Student: The target is a glutaredoxin domain-containing protein from Bacillales.

Target sequence: MSKQVIVYSADGCVECTYVKQMLENEGIAFEVRDVLKNREYQKEVEKFGFMGIPVTVLGDRAVKGFNPDLKEIVELAKG

Starting antibody Fv, with HC and LC each numbered sequentially: VH: QVQLVESGGGVVQPGRSLRLSCAASGFTGSIGEMHWVRQAPGKGLEWVAVILLFLRATSYIESVKGRFTISRDNSKNTLYLQMNSLRVEDTAVYYCALDYEEDGKSLLNWGQGTLVTVSS VL: DVVMTQSPLSLAVTLGQPASISCRSTQSLLDSEGKALLNWFQQRPGQSPRRLIYKASNRDSGVPDRFSGSESGTDFTLKISRVEAEDVGLYYCMQDRQIEQTFGQGTKVEIK

Here is the predicted structure of the unmutated complex.
Amino acid sequence: MSKQVIVYSADGCVECTYVKQMLENEGIAFEVRDVLKNREYQKEVEKFGFMGIPVTVLGDRAVKGFNPDLKEIVELAKG
Amino acid sequence: QVQLVESGGGVVQPGRSLRLSCAASGFTGSIGEMHWVRQAPGKGLEWVAVILLFLRATSYIESVKGRFTISRDNSKNTLYLQMNSLRVEDTAVYYCALDYEEDGKSLLNWGQGTLVTVSS
Amino acid sequence: DVVMTQSPLSLAVTLGQPASISCRSTQSLLDSEGKALLNWFQQRPGQSPRRLIYKASNRDSGVPDRFSGSESGTDFTLKISRVEAEDVGLYYCMQDRQIEQTFGQGTKVEIK
Repeated sequence: MSKQVIVYSADGCVECTYVKQMLENEGIAFEVRDVLKNREYQKEVEKFGFMGIPVTVLGDRAVKGFNPDLKEIVELAKG
Repeated sequence: QVQLVESGGGVVQPGRSLRLSCAASGFTGSIGEMHWVRQAPGKGLEWVAVILLFLRATSYIESVKGRFTISRDNSKNTLYLQMNSLRVEDTAVYYCALDYEEDGKSLLNWGQGTLVTVSS
Repeated sequence: DVVMTQSPLSLAVTLGQPASISCRSTQSLLDSEGKALLNWFQQRPGQSPRRLIYKASNRDSGVPDRFSGSESGTDFTLKISRVEAEDVGLYYCMQDRQIEQTFGQGTKVEIK
């Protein structure tokens, strides 16, 4: 069983929308963690060390932004 | 010592634009958050907007969404609030605030404020 | 949305007597370590706000020990054990459990 995908996100973030749409189109379940509505989520995502959002996480794998590296997350989630 | 100085306030007519600046001196970190908080004459404090310095996410109180934009310039020492389509109810003293950590301690600084008056 | 409600909105106190200000949150403000992310601010006439208390009960640097904060669930209290003339002004609670912070309405403290 794949672990759940987490997307650290905020309203008004265009790349965040693209990541969520891509995961929906791939049929992948994910949890959204809004970094402006929960200080715990803001602290969690900062620990990954990426300057910015979105950050997409599955287990130990984290990808910043909307880019081809997300294919690894998709493959892991399906497989 | 961190010091915040707001500028750019003034008297403008409804529907016009104004740009506020907040110059931060003595702050060199990359993690923290900056806020705009306003106070209408004789009224209480109202949060307006935030920018997270590391994550670069922004948010706004509902009444200013689509009209106000919070940003920083590339120097990372100046915070801006672009205020478009100003309304009489936007009349207030505008404060900037910087919230960050140093050596595990939470530090919070406020500027002196800049007055924006929107009137015919 | 987290709404912060203060009472009273105005308070007249005799010098040297205690004062108490209440603040209620519509939601829990507890973080994962069990700390309530509730702040108290003082705004003296003509000045910028100054933080007095953070995490419900911790005094900020330079704040006199006559100021204290306490909590019970979603109810919070700021107490001034002996009001001094310099304590005149506006007091606000503010939650930052969310980055999108919200303030109470404010309480005006006066000397009678």

All structures and outcomes here are model predictions, plausible but unverified by measurement.

What does LC I99Y do?

Tutor: Predicted binding is essentially unchanged, so the working design stays. Like isoleucine, tyrosine at this CDR-L3 position packs against target Leu36, Arg39 and Gln42 and keeps a backbone hydrogen bond with Leu36. The ring finds no new partner.

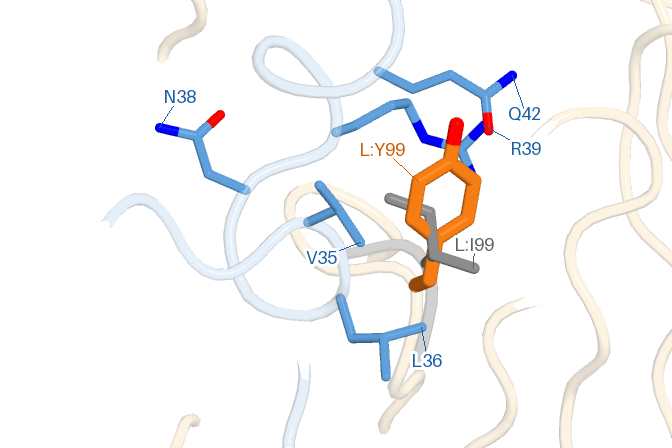
LC I99Y (old side chain gray, new orange) beside target Leu36, Arg39 and Gln42 (blue). Each close-up shows one of several predicted models, with close polar atoms joined by dashes; some don't hold up in repeat predictions, and the text doesn't count them.

Student: What about HC L52V and L55F with LC S32V?

Tutor: Predicted binding is greatly reduced, and the design is discarded. The model cannot place the antibody reliably, so no new contacts can be read. Originally, in CDR-H2, HC Leu52 touches target Leu36, and HC Leu55 touches Val35, Val45, Glu46 and Ile53. LC Ser32 hydrogen-bonds to target Glu40, which valine's side chain cannot do. Any of the substitutions could be responsible.

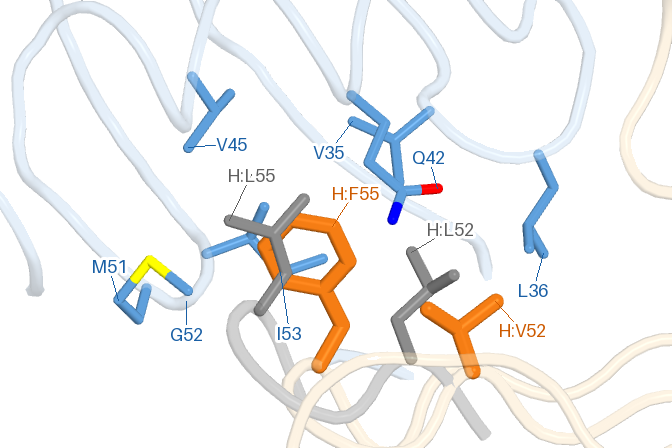
HC L55F and L52V near target Val35, Leu36, Val45 and Ile53.

Student: And LC Q101D?

Tutor: It reduces predicted binding and is dropped. The glutamine has no stable target contact, and aspartate only grazes target Arg39. LC Asp96 gains a salt bridge to that arginine, but LC Gln98 and Glu100 lose hydrogen bonds to the target backbone at Lys37 and Leu36. The substitution may unsettle CDR-L3.

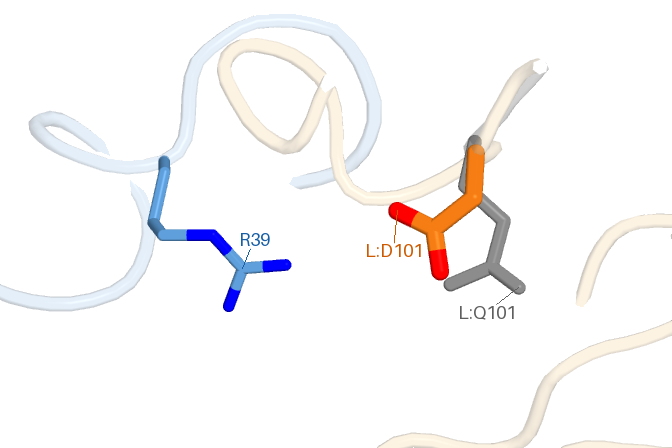
LC Q101D with target Arg39.

Student: How does LC S32N fare?

Tutor: Predicted binding is about the same, so serine stays. Asparagine packs against target Glu40 and replaces serine's hydrogen bond with one involving backbone. Either small polar residue seems to suit this CDR-L1 position.

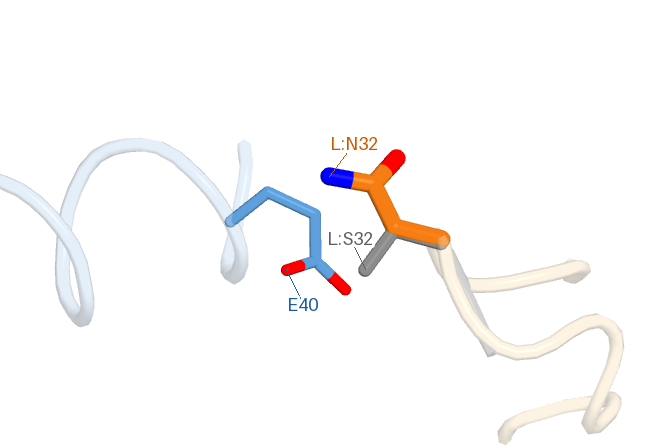
LC S32N with target Glu40.

Student: What happens with HC F54L?

Tutor: Predicted binding is improved, and this becomes the working design. Leucine keeps phenylalanine's packing against the target's Gly49, Phe50 and Met51 loop and its backbone hydrogen bond with Gly52. It also reaches target Glu46, while HC Leu52 picks up Gln42. A flexible aliphatic side chain may fit between helix and loop better than a flat ring.

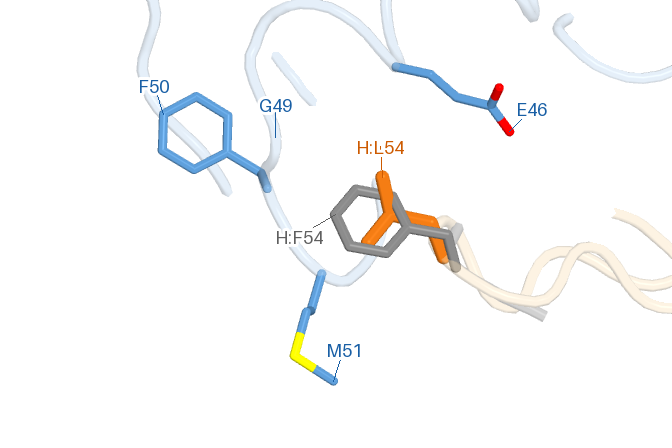
HC F54L with target Glu46, Gly49, Phe50 and Met51.

Student: And HC L54M?

Tutor: That leaves predicted binding unchanged, and leucine stays. Methionine loses target Met51 but retains Glu46, Gly49, Phe50 and the Gly52 hydrogen bond, consistent with a site that suits flexible hydrophobic residues.

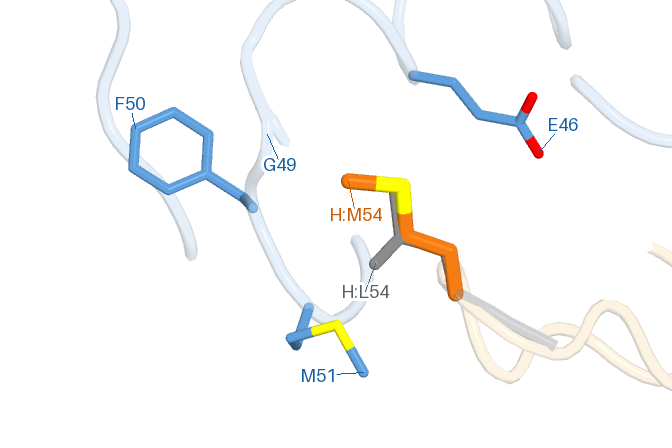
HC L54M with target Glu46, Gly49, Phe50 and Met51.

Student: What about HC E33Y, L54I and A57G together?

Tutor: Predicted binding is sharply reduced, so none is kept. HC Tyr33 packs against target Arg39 and hydrogen-bonds to Gln42, but lacks glutamate's salt bridge to Arg39, although HC Asp99 now forms one. HC Ile54 holds only target Met51, perhaps because branching near the backbone fits poorly. HC Gly57 gives up alanine's packing against target Leu36. Their separate effects are unknown.

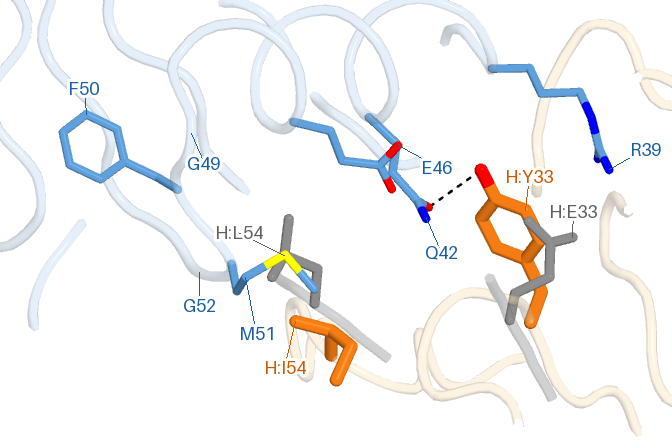
HC L54I and E33Y near target Arg39, Gln42 and Met51.

Student: How about HC L52T and E101K with LC D31L?

Tutor: This design has reduced predicted binding and is set aside. HC Thr52 only brushes target Leu36 and Gln42, where leucine packs, and HC Leu54 loses much of its hold on the target loop. HC Lys101 forfeits glutamate's salt bridge to target Lys43, though LC Glu33 gains one. LC Leu31 removes a like charge beside target Glu40, but any benefit appears outweighed.

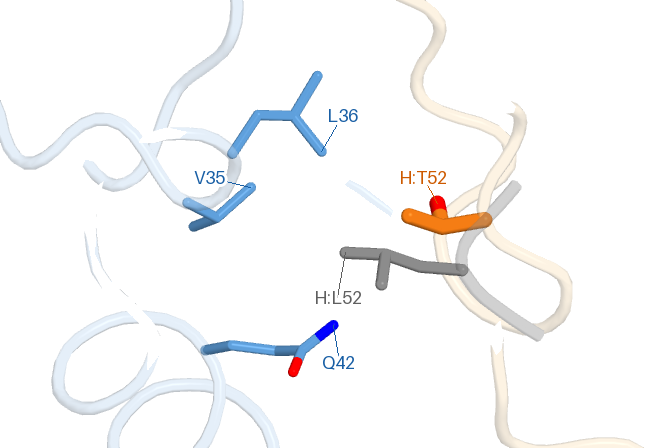
HC L52T with target Val35, Leu36 and Gln42.

Student: And HC L54G and L55I with LC D96Y?

Tutor: Predicted binding is greatly reduced, and the working design stands. With no side chain, HC Gly54 makes only glancing contact with target Met51. HC Ile55 keeps target Ile53 but trades Val35, Val45 and Glu46 for Gln42 and Gly52. LC Tyr96 retains a backbone hydrogen bond to target Arg39 and adds packing there, but carries no charge. Lost CDR-H2 packing is a plausible, unisolated cause.

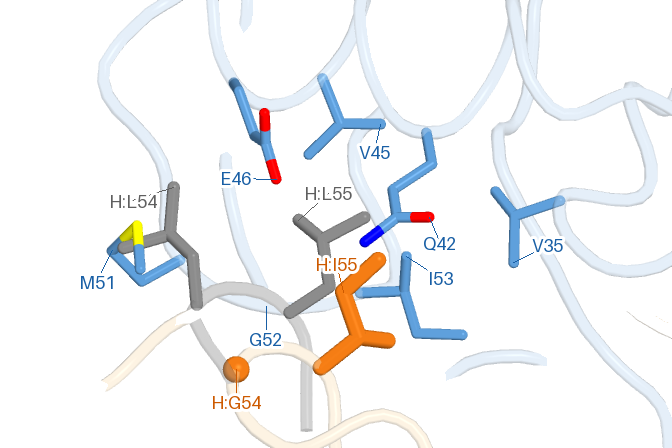
HC L55I and L54G near target Val35, Val45, Met51 and Ile53.

Student: What does HC E101D do?

Tutor: Predicted binding is unchanged, so glutamate remains. The shorter acid in CDR-H3 still forms the salt bridge with target Lys43, suggesting that either length serves.

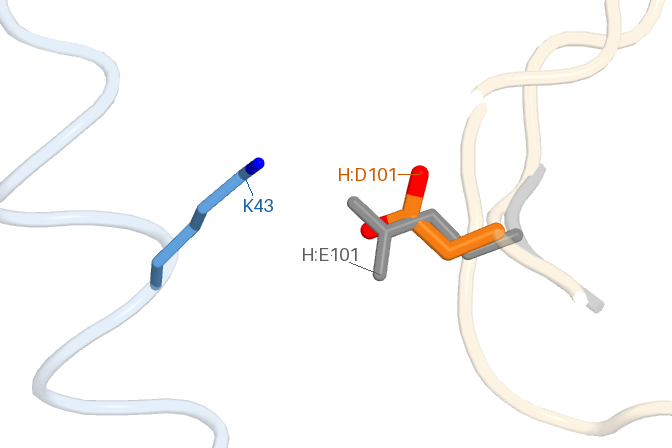
HC E101D with target Lys43.

Student: And LC I99M?

Tutor: Predicted binding holds level, and isoleucine stays. Methionine reproduces the packing against target Leu36, Arg39 and Gln42 and the backbone hydrogen bond. This position seems to accept varied large hydrophobic residues.

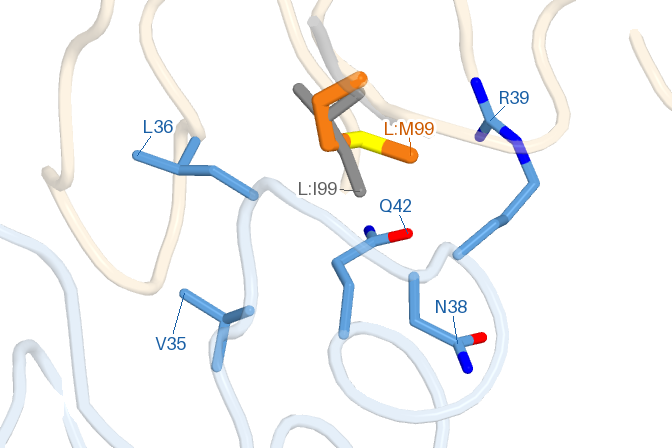
LC I99M with target Leu36, Arg39 and Gln42.

Student: What about LC L37Y, I99Y and E100P?

Tutor: Together they improve predicted binding and enter the working design. LC Tyr37 keeps leucine's packing against target Arg39 and adds packing and a hydrogen bond with Glu40. LC Tyr99 now contacts only target Leu36. LC Pro100 loses glutamate's contacts with target Leu36 and its salt bridge to Lys37, while HC Glu33 gains a hydrogen bond to target Gln42. Tyrosine's hydroxyl at LC 37 may help, or proline may stiffen CDR-L3, but neither is tested alone.

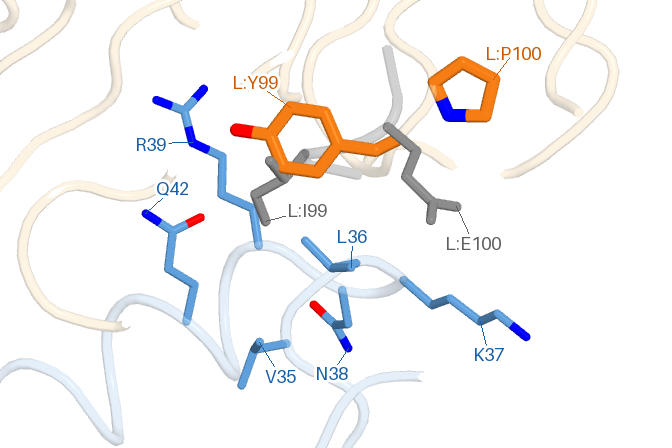
LC I99Y and E100P near target Leu36, Lys37, Arg39 and Gln42.

Student: How do HC L52F and L55H with LC R97K fare?

Tutor: Predicted binding is reduced, so they are left out. HC Phe52 keeps leucine's partners. HC His55 hydrogen-bonds to target Gln42 but leaves Val35, Val45 and Glu46, and HC Leu54 loses its bond with target Gly52. LC Lys97 lacks arginine's hydrogen bond and packing with target Asn38. Any of these losses could contribute.

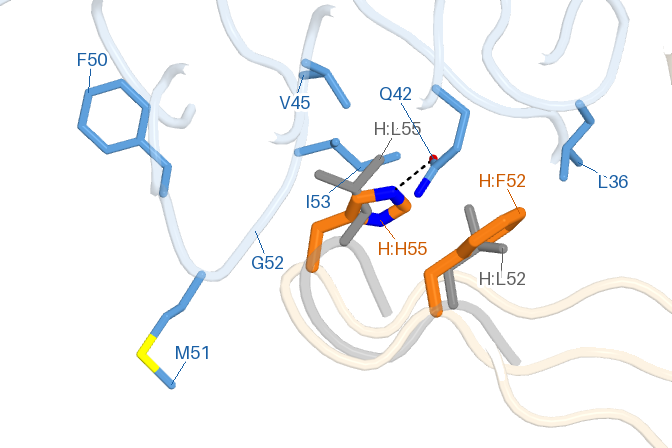
HC L55H and L52F near target Leu36, Gln42, Val45 and Ile53.

Student: And LC R97Y?

Tutor: Predicted binding is much the same, and arginine stays. Tyrosine likewise packs against and hydrogen-bonds to target Asn38, keeping the backbone bond with Arg39. Positive charge therefore seems dispensable here.

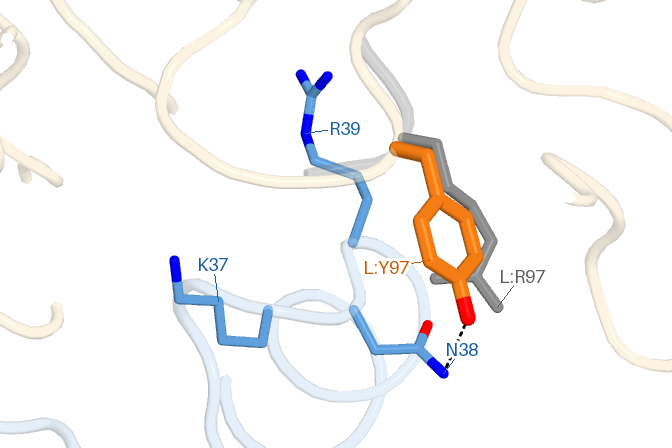
LC R97Y with target Lys37, Asn38 and Arg39.

Student: What about HC I31L and L55N with LC R97N?

Tutor: Predicted binding is heavily reduced, and none is adopted. HC Leu31 touches target Glu46 just as isoleucine does. The smaller, polar HC Asn55 packs only against target Gly52 and Ile53, abandoning Val35, Gln42, Val45 and Glu46, while LC Asn97 loses target Asn38. These losses probably matter, though their shares cannot be separated.

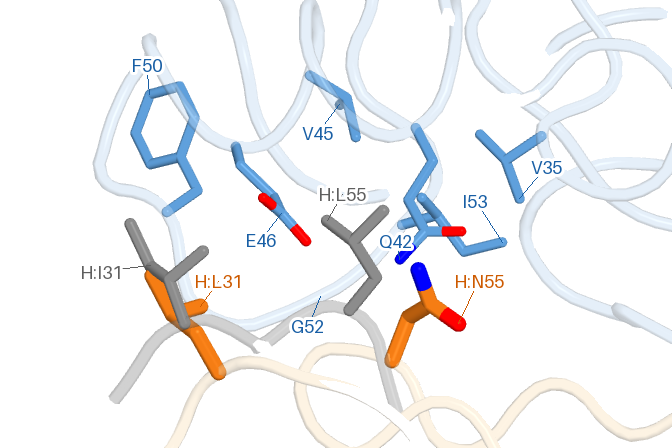
HC L55N and I31L near target Val35, Val45, Glu46 and Ile53.

Student: Which design is best overall?

Tutor: The one carrying HC F54L and LC L37Y, I99Y and E100P, with improved predicted binding over the start and a confidently modelled interface.

Final sequence: VH: QVQLVESGGGVVQPGRSLRLSCAASGFTGSIGEMHWVRQAPGKGLEWVAVILLLLRATSYIESVKGRFTISRDNSKNTLYLQMNSLRVEDTAVYYCALDYEEDGKSLLNWGQGTLVTVSS VL: DVVMTQSPLSLAVTLGQPASISCRSTQSLLDSEGKAYLNWFQQRPGQSPRRLIYKASNRDSGVPDRFSGSESGTDFTLKISRVEAEDVGLYYCMQDRQYPQTFGQGTKVEIK

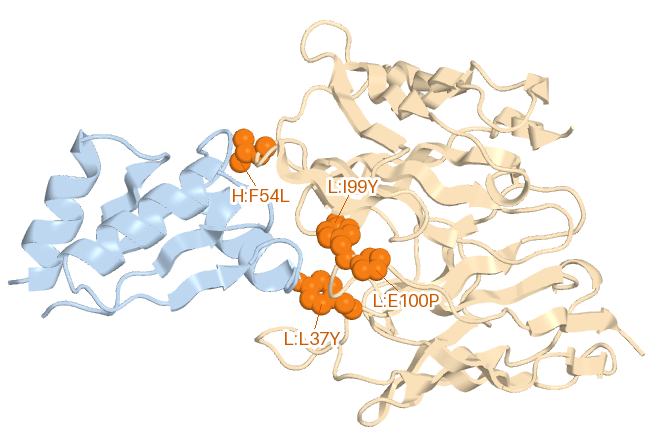
The final complex, with the target pale blue, the binder pale orange and the changed side chains as orange spheres.

Student: So what does this target want from a binder?

Tutor: The predictions favor hydrophobic packing from CDR-H2: leucine or methionine at HC 54 against the target's Gly49 to Gly52 loop, Leu55 against target Val35, Val45 and Ile53, and Leu52 and Ala57 against target Leu36.

Around that core, the favored design sets acids at HC 33, HC 99 and LC 96 against target Arg39, and one at HC 101 against Lys43. Target Glu40 takes hydrogen bonds from LC Tyr37 and a small polar residue at LC 32. Arginine or tyrosine at LC 97 engages target Asn38, and a large hydrophobic residue at LC 99 covers Leu36, with both positions also bonding backbone to backbone.

The predictions disfavor aspartate at LC 101. They also caution against replacing HC Leu52 or Leu55, putting glycine or isoleucine at HC 54, or losing the contact with target Asn38, although that evidence comes only from combined substitutions.